User: The target is the CUB domain of human CUB and sushi domain-containing protein 1.

Target sequence: CGGLVQGPNGTIESPGFPHGYPNYANCTWIIITGERNRIQLSFHTFALEEDFDILSVYDGQPQQGNLKVRLSGFQLPSSIVSTGSILTLWFTTDFAVSAQGFKALYEVL

Starting nanobody, numbered sequentially like the target: QVQLQESGGGLVQAGGSLRLSCAVSGITLDDYFMYWYRQAPGKQRELVAIIFFEDHTMYADSAKGRFTISRDNTKNTVYLQMDNLKPEDTAVYYCNAADNDRDYWGQGTQVTVSS

A model of the two together, with the target as the first chain:
């Protein structure tokens, strides 16, 4: 799971979506849209077991200082806007009960 | 001043191997996504491999299982080991360093794979 996501727009889904994600998932997506673009990330669907299954969104590299938000739970998150042309998504799950997962959309601004 | 210098390209027979190097100055590798791209004549540039924070790596489908990206932070150098080369791999290979705000490119190195 995870990988490079290229182009000016696209979608990203948790593994197994919409039927549920696996335990002990560790997926990293790097969204690369091109030069001098900002990225808007929005969610079509979002259902993660709260506090145990986390989608972390980083503005650029997945370093602590670049963390924009850690997402979990069953409410649709607000959209996220990067400062540049790269966003990194990091999805981790533990041994706990799975949920439907997420489907995210990104586009250049 | 940031500079990326690729080397290690050349002519190789199908099935052979090459190792490309990208010597980097003016930036710290850990602070950037480091990429290898390639561009064949008349085609769009395509991403081949990426190495980033804590040596995580990702590969395009065309490179998986044959190419390995690595780096040596003490030499500030990124490598692309290319094995089992095919004529379809013929292209100019570019090294690229990017963070969210900045984007640096090398001049490229030609790789030609003959049958």
């Amino acid at each position: 799971c995870g990988g490079l996501v290229q182009g000016p727009n696209g979608t990203i889904e948790s593994p197994g979506f919409p039927h549920g994600y696996p335990n002990y998932a560790n997926c990293t997506w790097i969204i690369i849209t091109g030069e001098r673009n900002r990225i808007q990330l929005s969610f079509h669907t979002f259902a993660l077991e709260e506090d145990f299954d986390i989608l972390s969104v980083y503005d650029g590299q997945p370093q602590q200082g670049n963390l924009k938000v850690r997402l979990s739970g069953f409410q649709l998150p607000s959209s996220i806007v990067s400062t540049g042309s790269i966003l990194t998504l990091w999805f981790t799950t533990d041994f706990a009960v799975s949920a439907q997962g997420f489907k995210a959309l990104y586009e250049v601004l | 001043q940031v500079q990326l210098q690729e080397s290690g390209g050349g002519l190789v027979q199908a099935g052979g191997s090459l190792r490309l190097s990208c010597a980097v100055s003016g930036i710290t590798l850990d602070d950037y996504f480091m990429y290898w791209y390639r561009q064949a004549p008349g085609k769009q540039r395509e991403l081949v491999a990426i190495i980033f924070f804590e040596d995580h790596t990702m590969y395009a489908d065309s490179a998986k299982g044959r190419f390995t990206i690595s780096r040596d932070n003490t030499k500030n150098t990124v490598y692309l080991q290319m094995d089992n080369l095919k004529p379809e791999d013929t292209a100019v290979y570019y090294c690229n360093a990017a963070d969210n705000d900045r984007d640096y490119w090398g001049q490229g190195t030609q790789v030609t794979v003959s049958s």

Advisor: Every structure and binding effect discussed here is a computed prediction, not a measurement.

User: True or false: F53→V is predicted to bind the target better than the starting design.

Advisor: False, it is predicted to underperform. In the binder's CDR2, F53 rests against target Q63 and hydrogen-bonds to Q61 through its backbone. With valine, no reliable pose emerges, so the ring may help seat this loop.

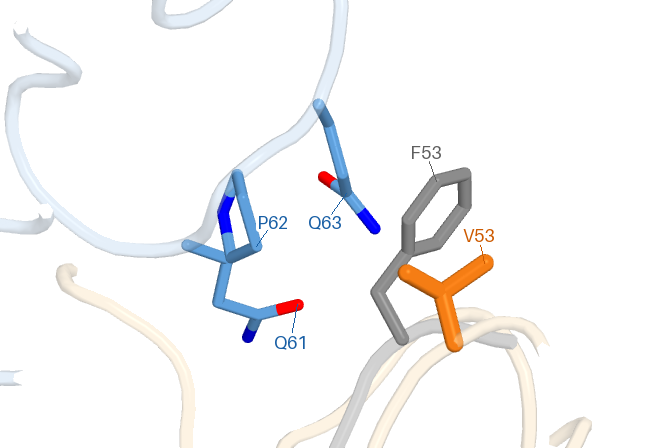
F53→V beside target Q61, P62 and Q63, with the old side chain gray, the new one orange and target residues blue. Each close-up shows one of several predicted models, with close polar atoms joined by dashes; only those that persist from model to model count as bonds in the text.

User: Classify the predicted effect of F33→S on binding.

Advisor: Decreased. F33, in CDR1, lies against target I30, G60, Q61 and I86. The serine candidate cannot be placed confidently, perhaps because a small polar group suits this largely nonpolar patch poorly.

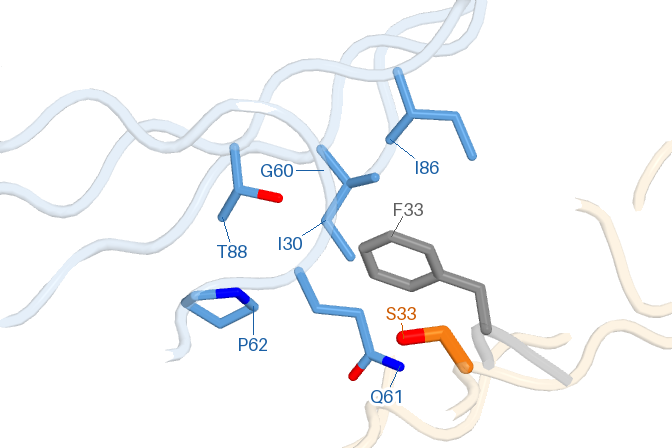
F33→S, overlaid on the earlier pose, with target I30, G60, Q61, P62, I86 and T88.

User: What's Y32→K likely to do to binding?

Advisor: Likely diminish it. Y32, also in CDR1, meets target Q61 through a backbone hydrogen bond, and with lysine the pose becomes uncertain. Lysine has the same backbone, so that contact alone doesn't explain the loss.

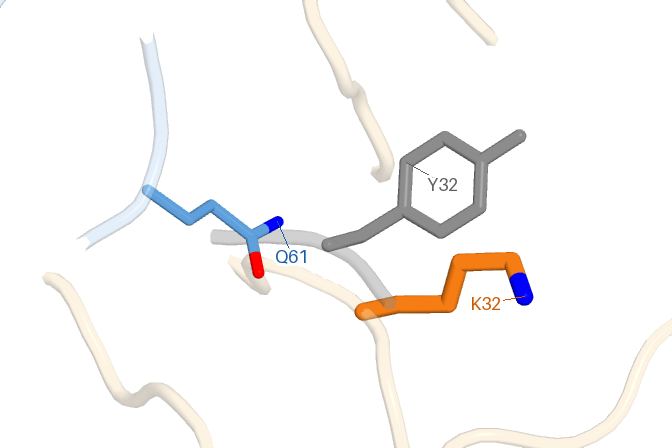
Y32→K beside target Q61.

User: Tell me whether A98→S affects modelled binding.

Advisor: It doesn't appear to. A98, in CDR3, has no lasting target contact, and serine only grazes target I86. The starting design remains the current lead.

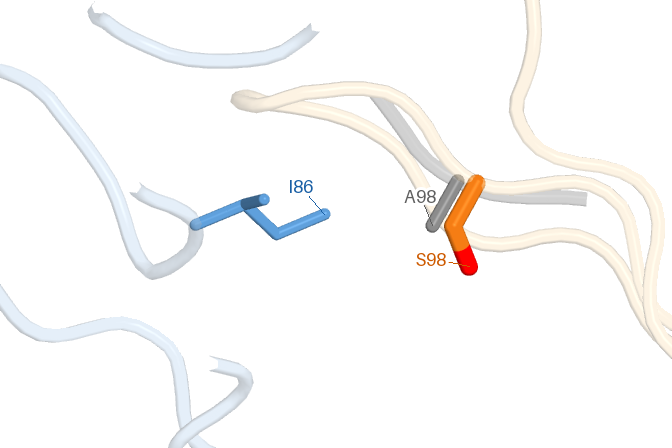
A98→S near target I86.

User: Evaluate the effect of Y35→M on predicted affinity.

Advisor: Predicted affinity increases greatly, and this candidate becomes the current lead. Y35, in CDR1, presses against target I32, whereas methionine only brushes it. Added contact therefore isn't the explanation; a flexible nonpolar chain may simply fit here more easily than a rigid ring.

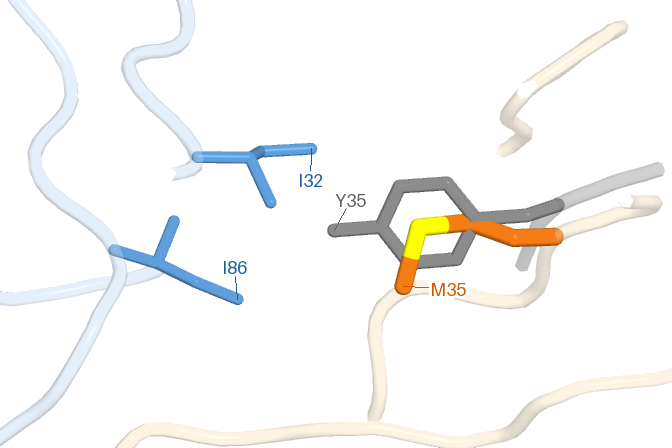
Y35→M with target I32 and I86.

User: Does N100→E weaken or strengthen computed binding?

Advisor: It weakens computed binding. In the current lead, N100 of CDR3 sits against target D59 and hydrogen-bonds to its backbone and to T83. Glutamate stays against D59 but trades those bonds for a backbone-to-backbone one with G84. Its negative charge is probably unwelcome beside an aspartate.

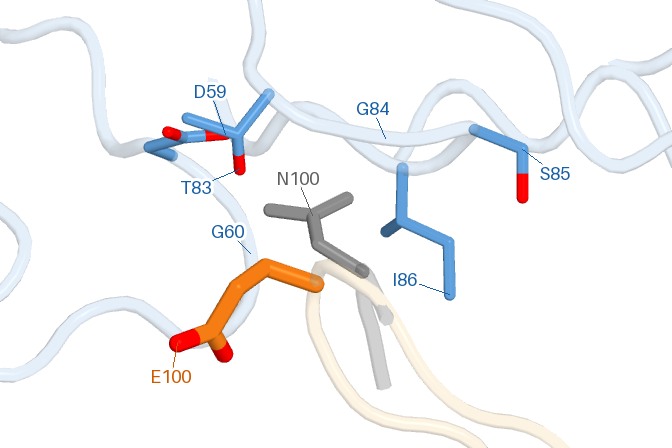
N100→E with target D59, G60 and T83 through I86.

User: True or false: F33→Y would outperform the current lead in predicted binding.

Advisor: False, it is predicted to do worse. Tyrosine keeps the contacts with target I30, Q61 and I86, loses G60 and adds a hydrogen bond to T88. That bond apparently doesn't repay the extra bulk or polarity.

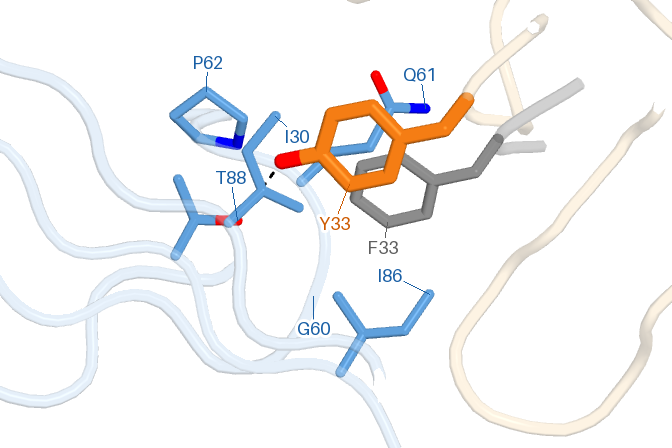
F33→Y with target I30, G60, Q61, P62, I86 and T88.

User: Classify the expected effect of N100→M on binding.

Advisor: Decreased. Methionine gives up the hydrogen bonds to target D59 and T83, and only skims those residues, N66, G84 and S85. Together with the glutamate result, this suggests the site prefers a short, neutral hydrogen-bonding side chain.

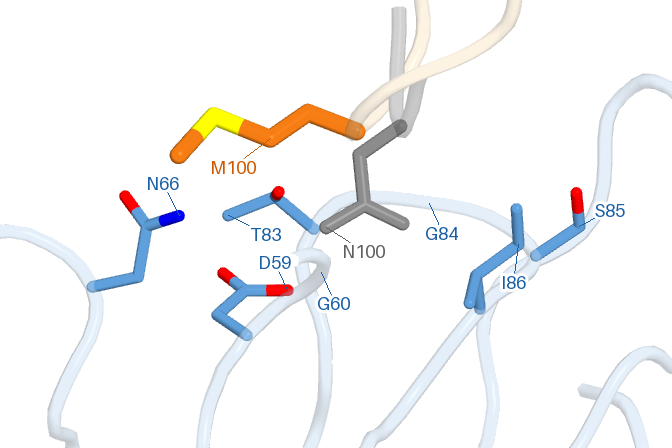
N100→M with target D59, G60, N66 and T83 through I86.

User: What's F53→Y likely to do to binding?

Advisor: Likely nothing, so the current lead stays. Tyrosine keeps the backbone bond to target Q61 and still lies against P62 and Q63, although packing with Q61 goes, as does binder N100's bond to the D59 backbone. Given the valine result, the ring seems to be what counts.

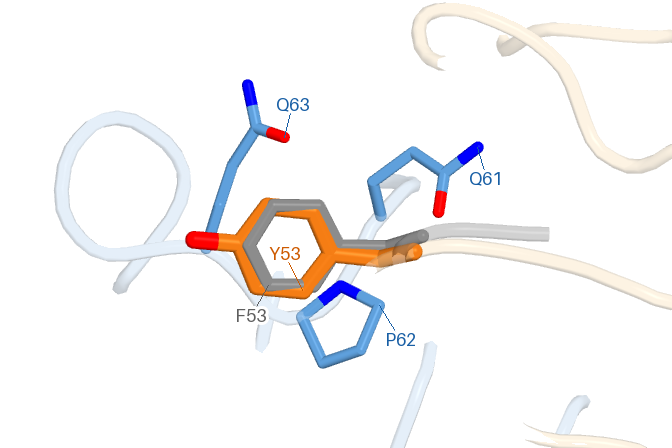
F53→Y beside target Q61, P62 and Q63.

User: Tell me whether M58→D affects modelled binding.

Advisor: It seems to: modelled binding weakens. M58, in CDR2, stretches across target G3, L4, T28 and I30, while aspartate reaches only L4. A short, charged group is probably poor cover for this mostly nonpolar strand surface.

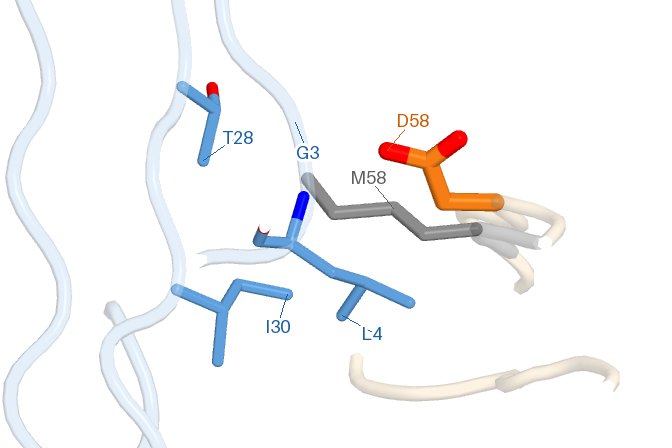
M58→D with target G3, L4, T28 and I30.

User: Evaluate the effect of F52→L on predicted affinity.

Advisor: Predicted affinity decreases. F52, in CDR2, bridges target I30 and P62, but leucine holds only P62. Binder F53 also loses its backbone bond to Q61, and N100 its bonds to D59 and T83. The ring may steady the wider interface.

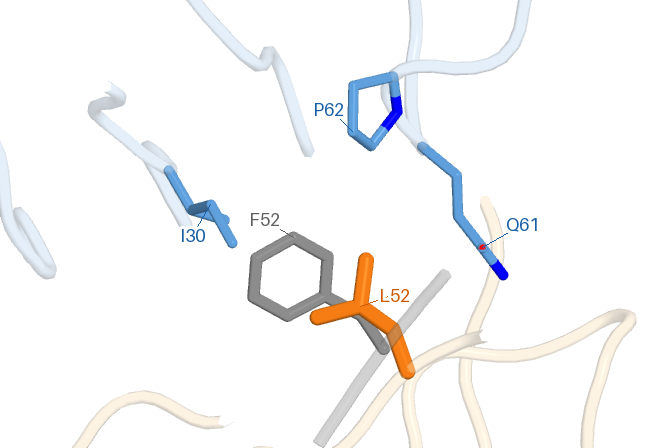
F52→L with target I30, Q61 and P62.

User: Does D30→E weaken or strengthen computed binding?

Advisor: Neither; computed binding holds steady. D30, in CDR1, hydrogen-bonds to target Q61 through its backbone, while glutamate makes only a glancing contact there. That bond appears dispensable.

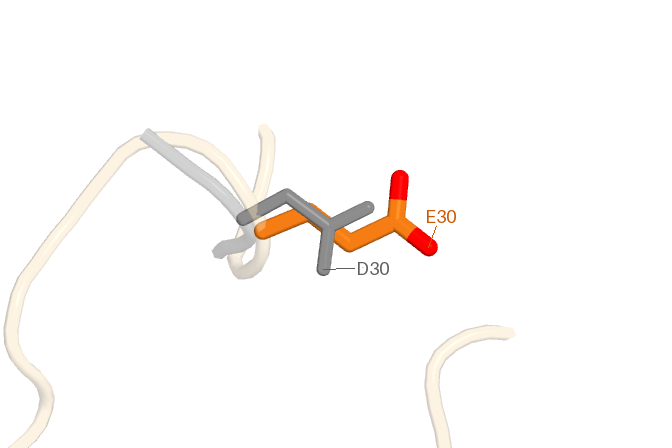
D30→E, with no target residue close enough to draw.

User: True or false: D30→Y would beat the current lead in predicted binding.

Advisor: False, the two are predicted to tie. Tyrosine preserves the backbone bond to target Q61 and adds no contact. Since acidic and aromatic residues fare alike, this side chain probably matters little. Neither change at position 30 is kept.

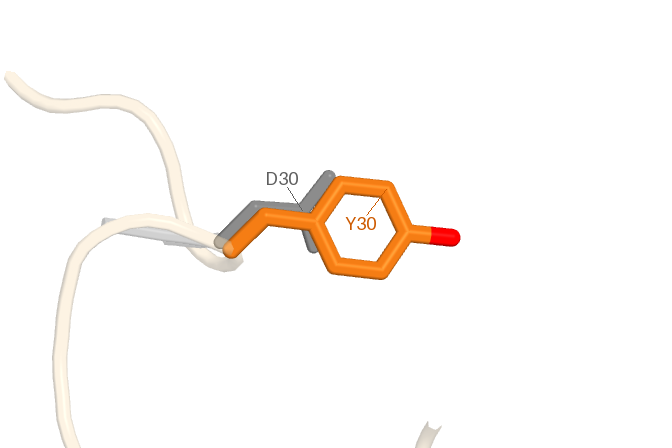
D30→Y, with no target residue near enough to show.

User: Classify the predicted effect of M35→Q on binding.

Advisor: Decreased, and sharply. Both side chains touch target I32 only lightly, so the contacts don't account for the gap. Glutamine is similar in size to methionine but polar, which suggests this position needs nonpolar character.

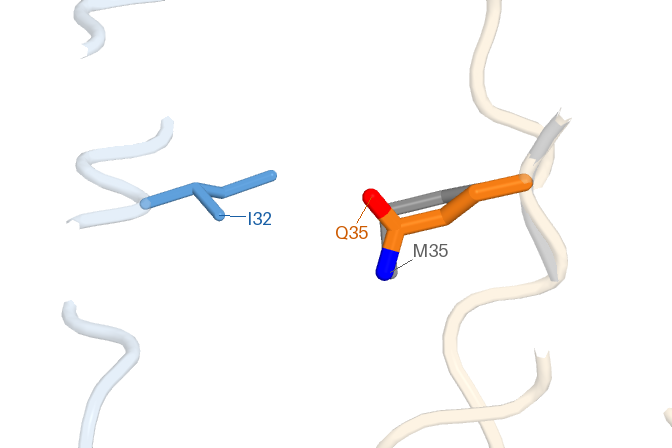
M35→Q beside target I32.

User: What's F33→V likely to do to binding?

Advisor: Likely enhance it, and this candidate, still carrying M35, becomes the current lead. Valine keeps target Q61 and I86 but lets go of I30 and G60. Binder M35 and framework L47 now settle against target I32, and binder I50 against I30, while Y32 loses its backbone bond to Q61 and F53 its contact with P62. A compact side chain may let its neighbors move closer. Unlike serine, which was tried with Y35 still present, valine also keeps the position nonpolar.

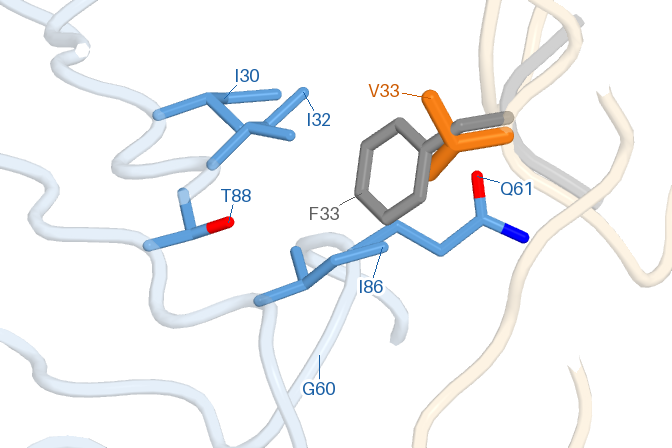
F33→V with target I30, I32, G60, Q61, I86 and T88.

User: Tell me whether H56→K affects modelled binding.

Advisor: It seems to: modelled binding improves, making this the current lead. Neither histidine nor lysine at this CDR2 position touches the target consistently. Elsewhere, binder F53 regains target P62, and N100 swaps its bond to the D59 backbone for bonds to the backbones of S85 and I86. The effect looks indirect, and its cause is unclear.

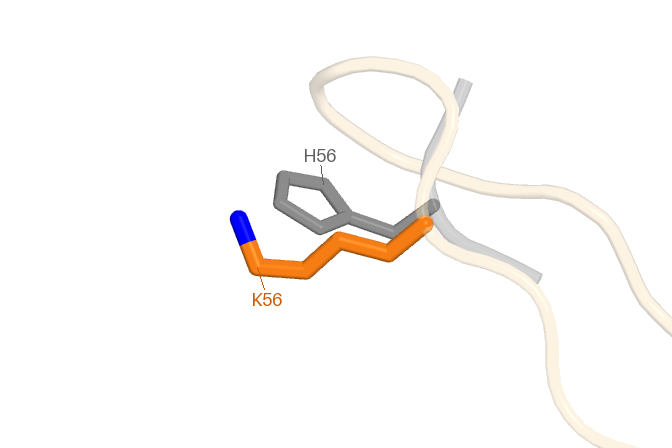
H56→K, with no target residue close enough to draw.

User: Which design is best overall?

Advisor: The one carrying Y35→M, F33→V and H56→K. It is predicted to bind far better than the starting design, with a confidently modelled interface.

Final sequence: QVQLQESGGGLVQAGGSLRLSCAVSGITLDDYVMMWYRQAPGKQRELVAIIFFEDKTMYADSAKGRFTISRDNTKNTVYLQMDNLKPEDTAVYYCNAADNDRDYWGQGTQVTVSS

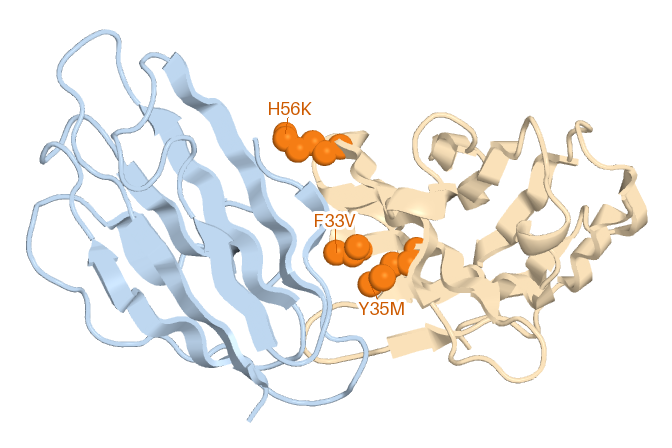
The whole final complex, with the target pale blue, the binder pale orange and the changed side chains as orange spheres.

User: What does this target want from a binder?

Advisor: The predictions favor nonpolar cover for the target's strands around L4, I30, I32 and I86. On the binder, that means compact valine at 33, flexible methionine at 35 and a long methionine at 58, supported by L47 and I50.

Along the target's Q61 to Q63 loop, they favor aromatic rings: phenylalanine at binder position 52, and phenylalanine or tyrosine at 53. Binder 100 does best as asparagine, hydrogen-bonding to target D59 and the backbones of S85 and I86. Lysine is favored at 56 and tyrosine over lysine at 32, though the contacts explain neither preference. Positions 30 and 98 tolerate the changes tried.

The predictions argue against serine or a large ring at binder 33, glutamine or tyrosine at 35, smaller aliphatic residues at 52 or 53, aspartate at 58, and glutamate or methionine at 100.